# Fitting a helical minibinder to a lipocalin-like protein

A tyrosine sits on one strand of a lipocalin-like domain-containing protein from Flavobacterium, with hydrophobic neighbours and an aspartate and an arginine close by. That surface was the target for a three-helix, 64-residue minibinder. Nothing here was measured: every structure and outcome is a prediction.

Target sequence: MKHLLALALAFLCNFAFAQTDTQLRYTSSSRQFFMWNEKTQSYELKDNEEEHSLIDIREQVNKNSGYAVICMTDDGKTRLFHGNITGYTKSENGESTWSLRSKILKSRIVLNVEKKTLTYSYEANDERYMKIFVFKLEFPE

Starting binder: NQEELSEEFEELIEIAVERLENPDLSPEEKVEVLNALFDMEIRGEREGVSPETIERIREVIESV

The two are predicted to dock like this:
Amino acid sequence: MKHLLALALAFLCNFAFAQTDTQLRYTSSSRQFFMWNEKTQSYELKDNEEEHSLIDIREQVNKNSGYAVICMTDDGKTRLFHGNITGYTKSENGESTWSLRSKILKSRIVLNVEKKTLTYSYEANDERYMKIFVFKLEFPE
Amino acid sequence: NQEELSEEFEELIEIAVERLENPDLSPEEKVEVLNALFDMEIRGEREGVSPETIERIREVIESV
């Protein structure tokens, strides 16, 4: 076994680390993809896939800081979306919203536990409209 | 100190890059590496790791 791999695991586990955060992890086997339609002035369903996704939200210190990672299988390939948490709100109906930012994306996660959905909206710096994934979440019984 | 922490982070960055270059890395393992890089970025900024090292972390994150 390579010494570097063992060392990496030890460092990552130990150093993750002193400031233990809250980790929320969701899985999904079904997702829909929506894009804005200028003609109808509404979002149009573009894709409906039965493929696996992992959503990992890590809040550090409080809910307004940390990061999120979405990892999905898309036609046999892994697709990743990620960003730093820049804000958090919770609505009166119990929906949680995390605002996210990376160098290339502005994005948002909306969690609705009651509906068992997680909505991920994102847009690149030069785009006008967000693109939207809606994940149907799996919960342990 | 800050200089020692920056050097330690540079080693960890190299380990992360090597793992990400492995074509057999599972999706779950990629998420774990990405999480570690984010943790380093956040902690590094808080604790005064050099700006050059922080930018390297960001570059690796954006490459994933």

The binder began with helix 2 lying across that tyrosine, the target's Y67. Each trial added mutations to the parent sequence, meaning the best design up to that point.

Trial 1. E8D+R19H+D39L+E41N changed two lightly involved helix 1 positions and two helix 2 acids. D39 had paired with target R58 and hydrogen-bonded to Q60 and Y67, while E41 had bonded to target N84. This binder should bind far less avidly than the parent sequence. It shifted, L39 met target L12, and N41 had no lasting partner. Losing the acids' bonds probably hurt, though no mutation was isolated.

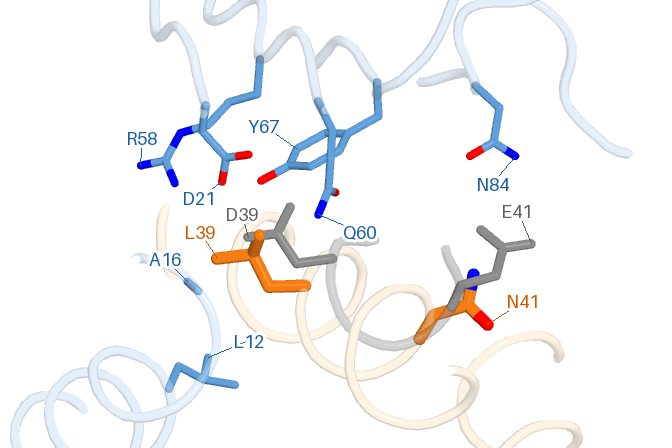
D39L+E41N near target R58, Q60, Y67 and N84, with old side chains gray, new ones orange and target residues blue. Here and below, any dashes link polar atoms that lie close in one sampled model; the text counts only contacts that most of the models share.

Trial 2. E62K reversed the charge of a helix 3 residue resting against target K103. For binding, this presumably made the design far inferior to the parent sequence. No reliable bound arrangement emerged, perhaps because the two lysines repelled each other.

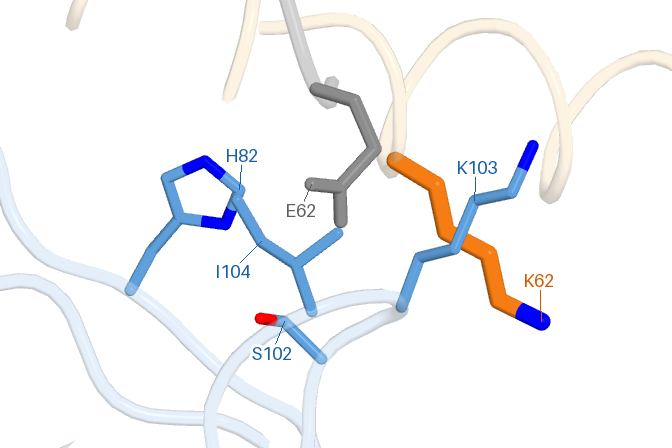
E62K beside target S102, K103 and I104.

Trial 3. F38K+R46H replaced a helix 2 ring covering target Y67, V69, H82, G83 and N84, and an arginine grazing target V61. Incorporating them was predicted to reduce affinity sharply. The binder could not be placed with confidence. Putting a charge on that largely uncharged patch was the likelier problem.

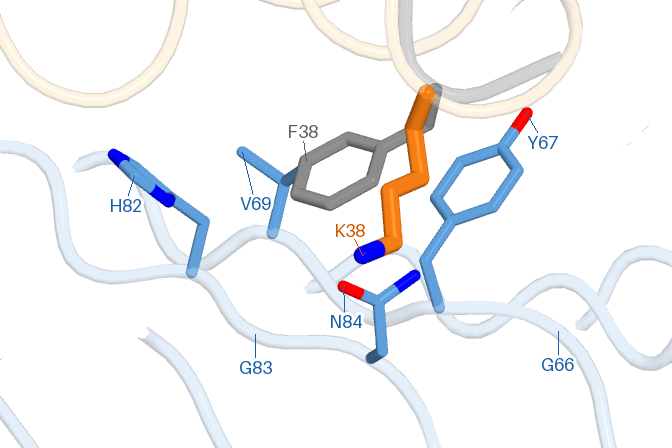
F38K, laid onto the earlier pose, near target Y67, V69 and H82.

Trial 4. E8D+R19H+P27A+E62R combined the earlier helix 1 mutations with changes to P27, which brushed target C71 and T78, and E62, the neighbour of target K103. Modelled engagement of the target waned greatly. There was no dependable pose to inspect, but a positive charge at binder position 62 was again a suspect.

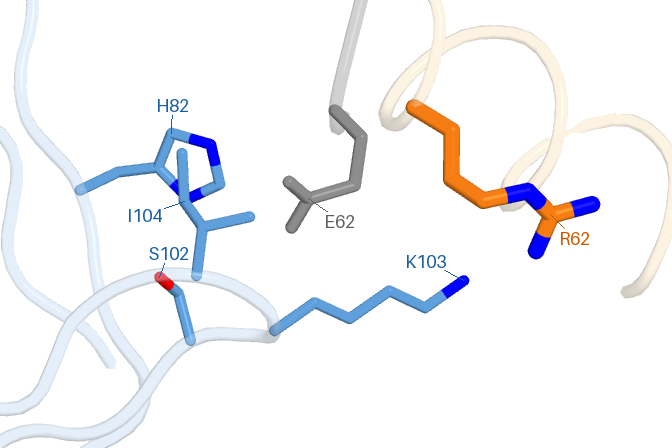
E62R beside target S102, K103 and I104.

Trial 5. L34W+A36L enlarged two helix 2 residues: L34 had touched target V69 and H82, and A36 had no regular partner. All told, the variant was expected to bind more weakly. W34 added target Y67 and L80, and L36 reached target L12, but the binder moved and its F38 left target H82 and G83. The extra bulk may have displaced useful packing.

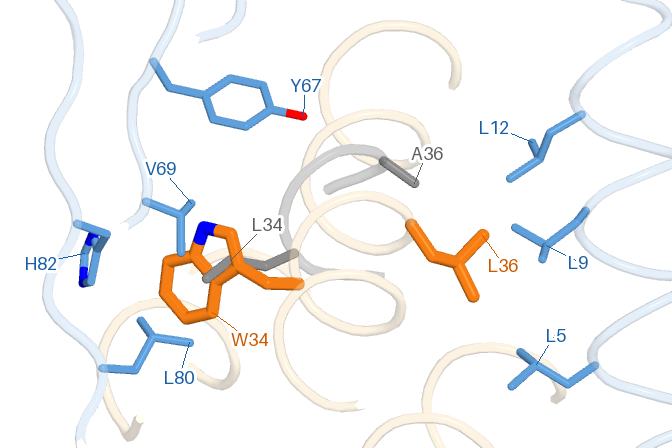
L34W+A36L among target L12, Y67, V69, L80 and H82.

Trial 6. N35K replaced a helix 2 asparagine that hydrogen-bonded to target D56 and lay against Y67. The binder with N35K should bind more avidly than the parent sequence. K35 packed against both residues and formed a salt bridge with D56, so its longer reach and complementary charge plausibly helped. The mutation was carried forward.

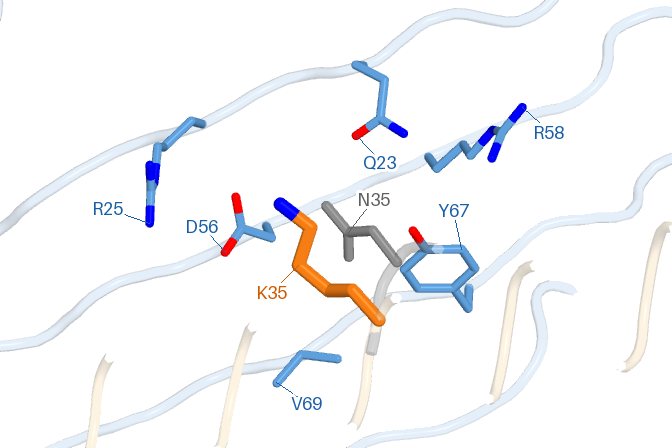
N35K near target D56 and Y67.

Trial 7. P27L+E32D+V33S+V64A altered helix 2 and the binder's tail. P27 had rested on target T78, E32 had paired with target R25 while close to the acidic D56, V33 had no steady partner, and V64 had grazed target L80 and H82. For binding, the set presumably made the design superior to the parent sequence. In a shifted pose, L27 spread over target H52, S53, C71, M72 and T78, and D32 kept its salt bridge without crowding D56. Broader packing and less repulsion may both have contributed. All four mutations were kept.

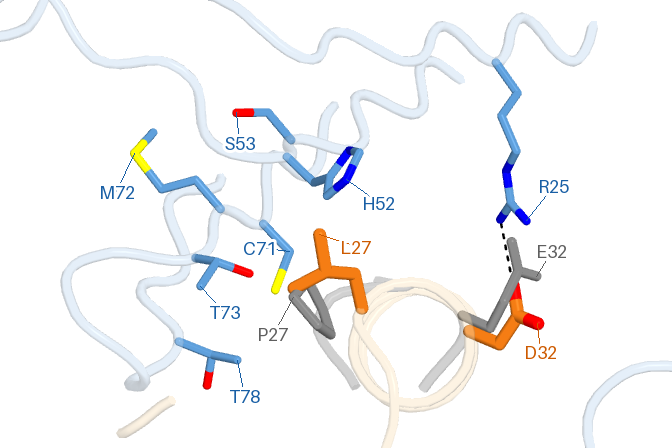
P27L+E32D near target R25, H52, C71 and T78, with the old binder laid onto the new pose.

Trial 8. E29L+E62L removed two acids. E29, on helix 2, had no steady contact, whereas E62 lay against target S102 and K103 and hydrogen-bonded to the latter's backbone. Incorporating them was predicted to reduce affinity. L62 touched target K103 and I104, but a leucine side chain cannot make that bond, which may explain the loss.

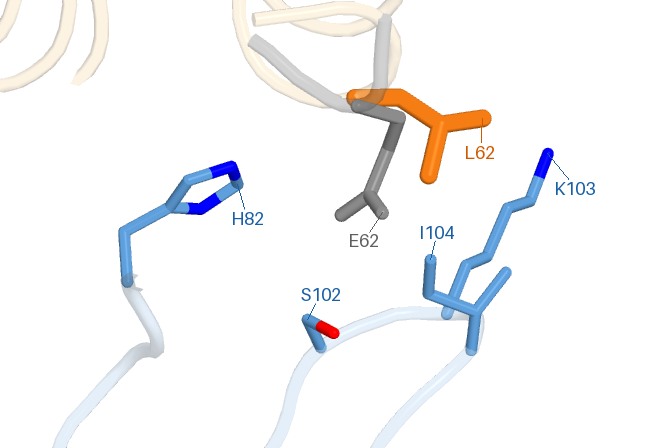
E62L beside target S102, K103 and I104.

Trial 9. L27H+E62M changed the leucine in the target's H52/C71 patch and the glutamate bonded to target K103. Predicted engagement waned steeply. H27 stayed in the patch and hydrogen-bonded to target T73, while M62 lacked the backbone bond. Binder V31 and L34 also lost some packing. Either mutation, or both, could have been responsible.

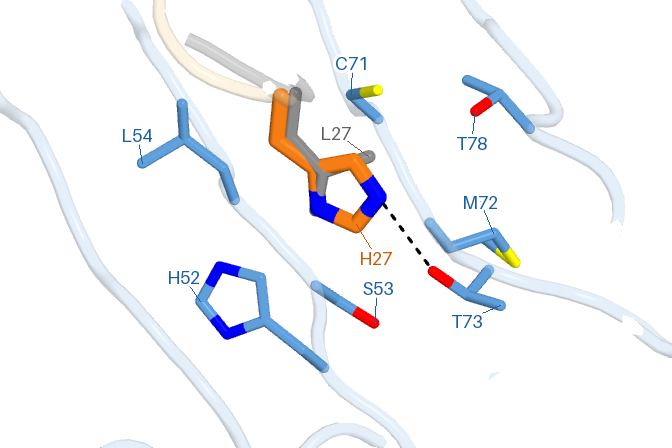
L27H among target H52, C71, M72 and T73.

Trial 10. K35D+F38I+D39E+R46G reworked helix 2. Residues 35, 38 and 39 had all touched target Y67, along with D56, V69 and R58 respectively, while R46 only skimmed target A16. All told, the variant was expected to bind far more weakly. D35 paired with target R25 but sat near the like-charged D56, and I38 lost target V69 and H82. E39 retained its salt bridge, making repulsion and the missing ring the likelier causes.

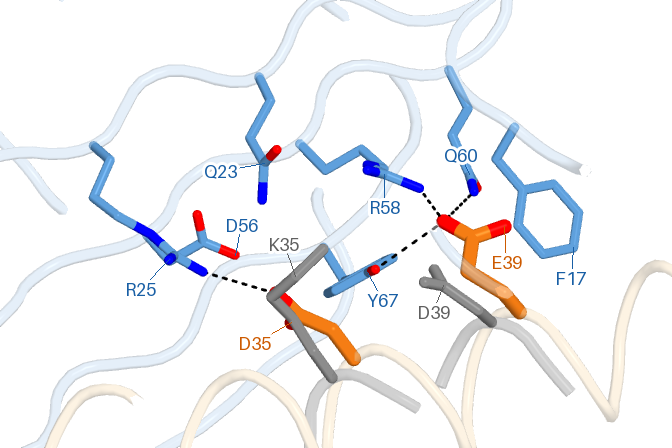
K35D+D39E near target R25, D56, R58 and Y67.

Trial 11. L34R put a charge where the helix 2 leucine had nestled against target V69, L80 and H82. This binder should bind far less avidly than the parent sequence. R34 kept the first two contacts but lost H82. Burying arginine among hydrophobic side chains, with no acid to pair with, was probably costly.

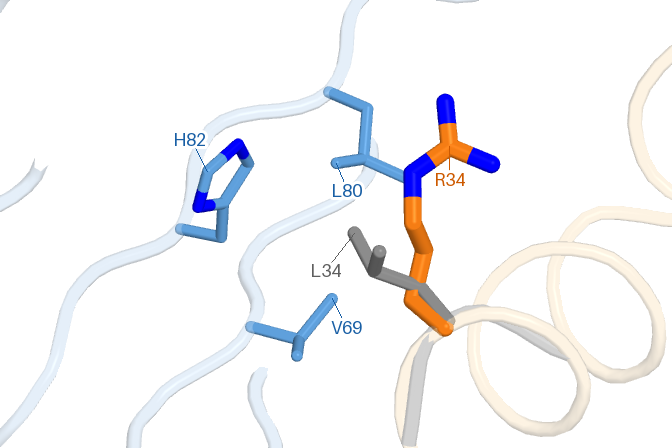
L34R against target V69, L80 and H82.

Trial 12. K35F+E41L replaced a lysine that touched target D56 and hydrogen-bonded to Q23 and Y67, plus a glutamate that by then had no steady partner. For binding, the pair presumably left the design about on par with the parent sequence. F35 lay across target F17, D56, R58, Y67, A68 and V69, while L41 hardly reached Y67. Wider packing may have offset the lost polar bonds. The parent sequence was retained.

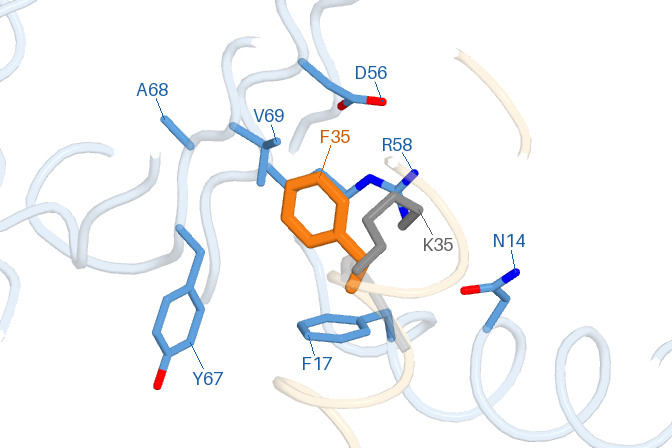
K35F among target F17, D56, R58 and Y67.

Trial 13. D39E+E45K lengthened the helix 2 acid that contacted target C13, R58 and Y67, and reversed a charge with no regular target contact. Incorporating them was predicted to boost affinity. E39 preserved the salt bridge to R58 and the hydrogen bond to Y67 while also reaching target F17, and the binder's own R58 gained a bond to target N84. The extra methylene may have improved the fit, though K45 could have contributed too. Both mutations were carried forward.

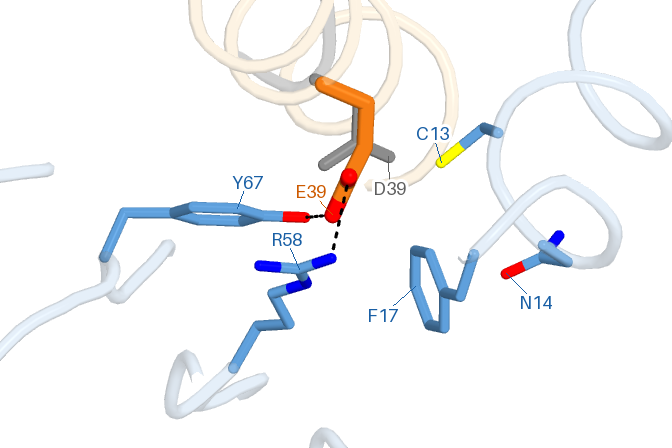
D39E near target C13, F17, R58 and Y67.

Trial 14. L12Y+I15L+L27S+E28D spanned helices 1 and 2. Binder L12 had touched target L9, I15 had no lasting contact, L27 had covered the target's H52/C71 patch, and E28 had leaned on target L54. Modelled engagement waned. Y12 and L15 met target L12 and L5, but D28 only brushed L54. S27 hydrogen-bonded to target T73 yet packed against C71 alone, so lost coverage was a plausible cause.

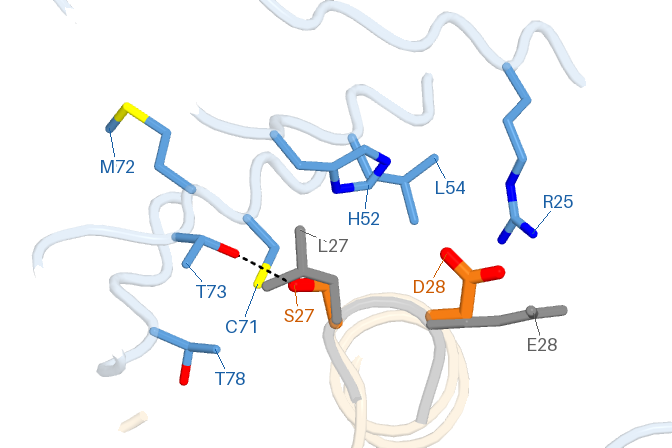
L27S+E28D near target H52, L54, C71 and T73.

Trial 15. E39L removed the carboxylate bonded to target R58 and Y67. All told, the variant was expected to bind far more weakly. L39 still touched both, but without the salt bridge or hydrogen bond, and it lost target C13 and F17. This single mutation suggested that hydrophobic contact could not substitute for the acid.

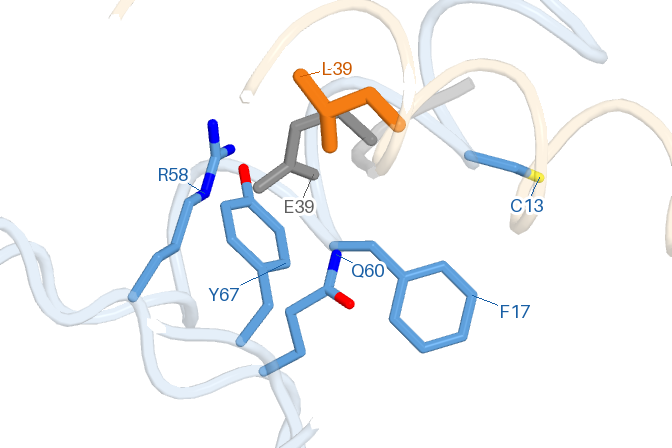
E39L near target C13, F17, R58 and Y67.

Trial 16. A16K+R19H changed two helix 1 residues with no persistent target contacts. This binder should bind about as avidly as the parent sequence. Neither new side chain found a partner, consistent with both lying outside the interface. The mutations were not kept.

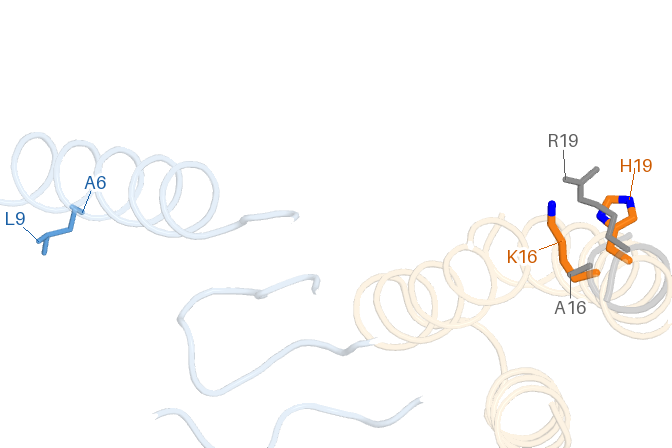
A16K+R19H with target A6 and L9.

Trial 17. I61S shrank a helix 3 residue that made a backbone hydrogen bond to target H82. For binding, it presumably made the design inferior to the parent sequence. The bond survived, so the contacts did not explain the result. Isoleucine may have helped hold the binder's helices in position.

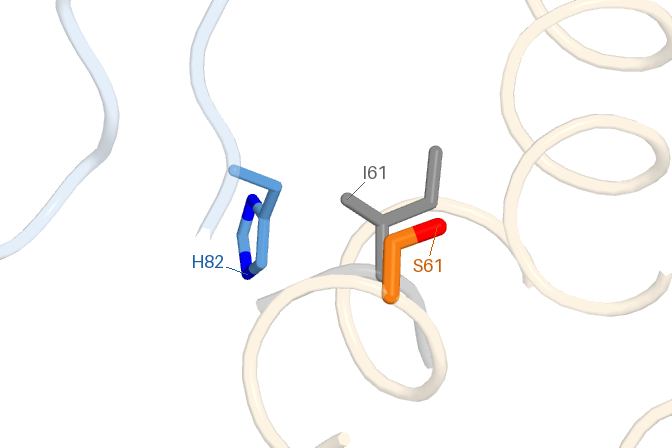
I61S beside target H82.

Trial 18. A16S+R19V+S33K+I61Y changed three positions without steady contacts, plus the same isoleucine next to target H82. Incorporating them was predicted to reduce affinity greatly. Y61 lay against target L80 and H82 without the backbone bond, the pose shifted, and binder L34 lost target V69 and L80. The large ring may have pushed helix 2 off its seat, although it was not tested alone.

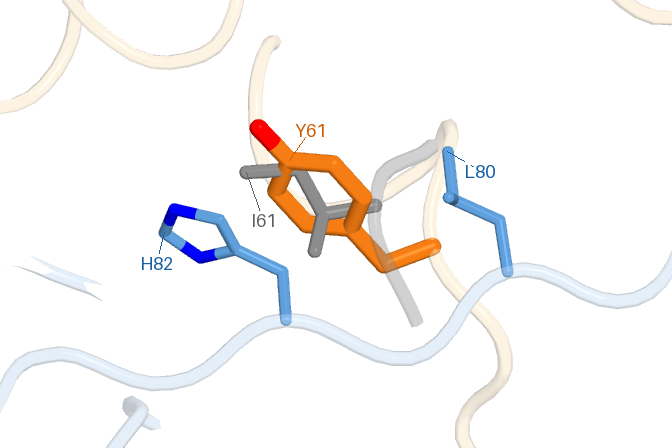
I61Y near target L80 and H82, with the old binder laid onto the new pose.

The best design came from trial 13 and carried P27L+E32D+V33S+N35K+D39E+E45K+V64A. It was predicted to bind far better than the starting binder, with a confidently modelled interface.

Final binder: NQEELSEEFEELIEIAVERLENPDLSLEEKVDSLKALFEMEIRGKREGVSPETIERIREVIESA

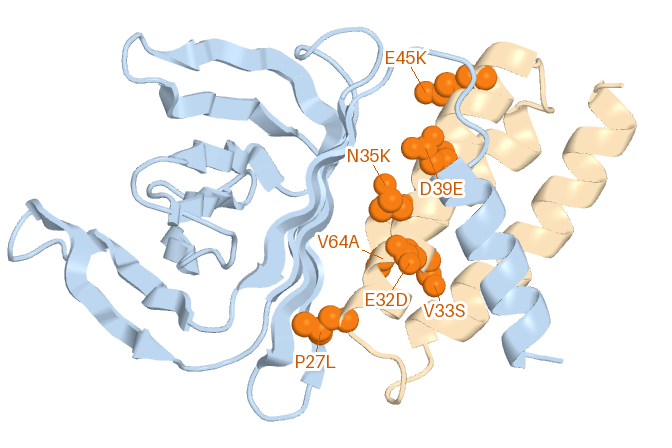
The final complex, with the target pale blue, the binder pale orange and side chains that differ from the start as orange spheres.

Against this target, the predictions favored an interface carried mainly by helix 2. Its hydrophobic part placed L27 in the target's H52/C71 patch and V31, L34 and F38 around target V69. Its charged part paired D32 with target R25, K35 with target D56, and E39 with target R58, although a variant with phenylalanine at 35 did about as well. On helix 3, they favored isoleucine at 61 and glutamate at 62, beside target H82 and K103.

The clearest things to avoid, judging by the predictions for single mutations, were arginine at binder position 34, leucine at 39, serine at 61 and lysine at 62. Combined mutations also cautioned against polar residues at 27, bulky rings at 34 or 61, an acid at 35, a hydrophobic residue at 62 and losing the phenylalanine at 38.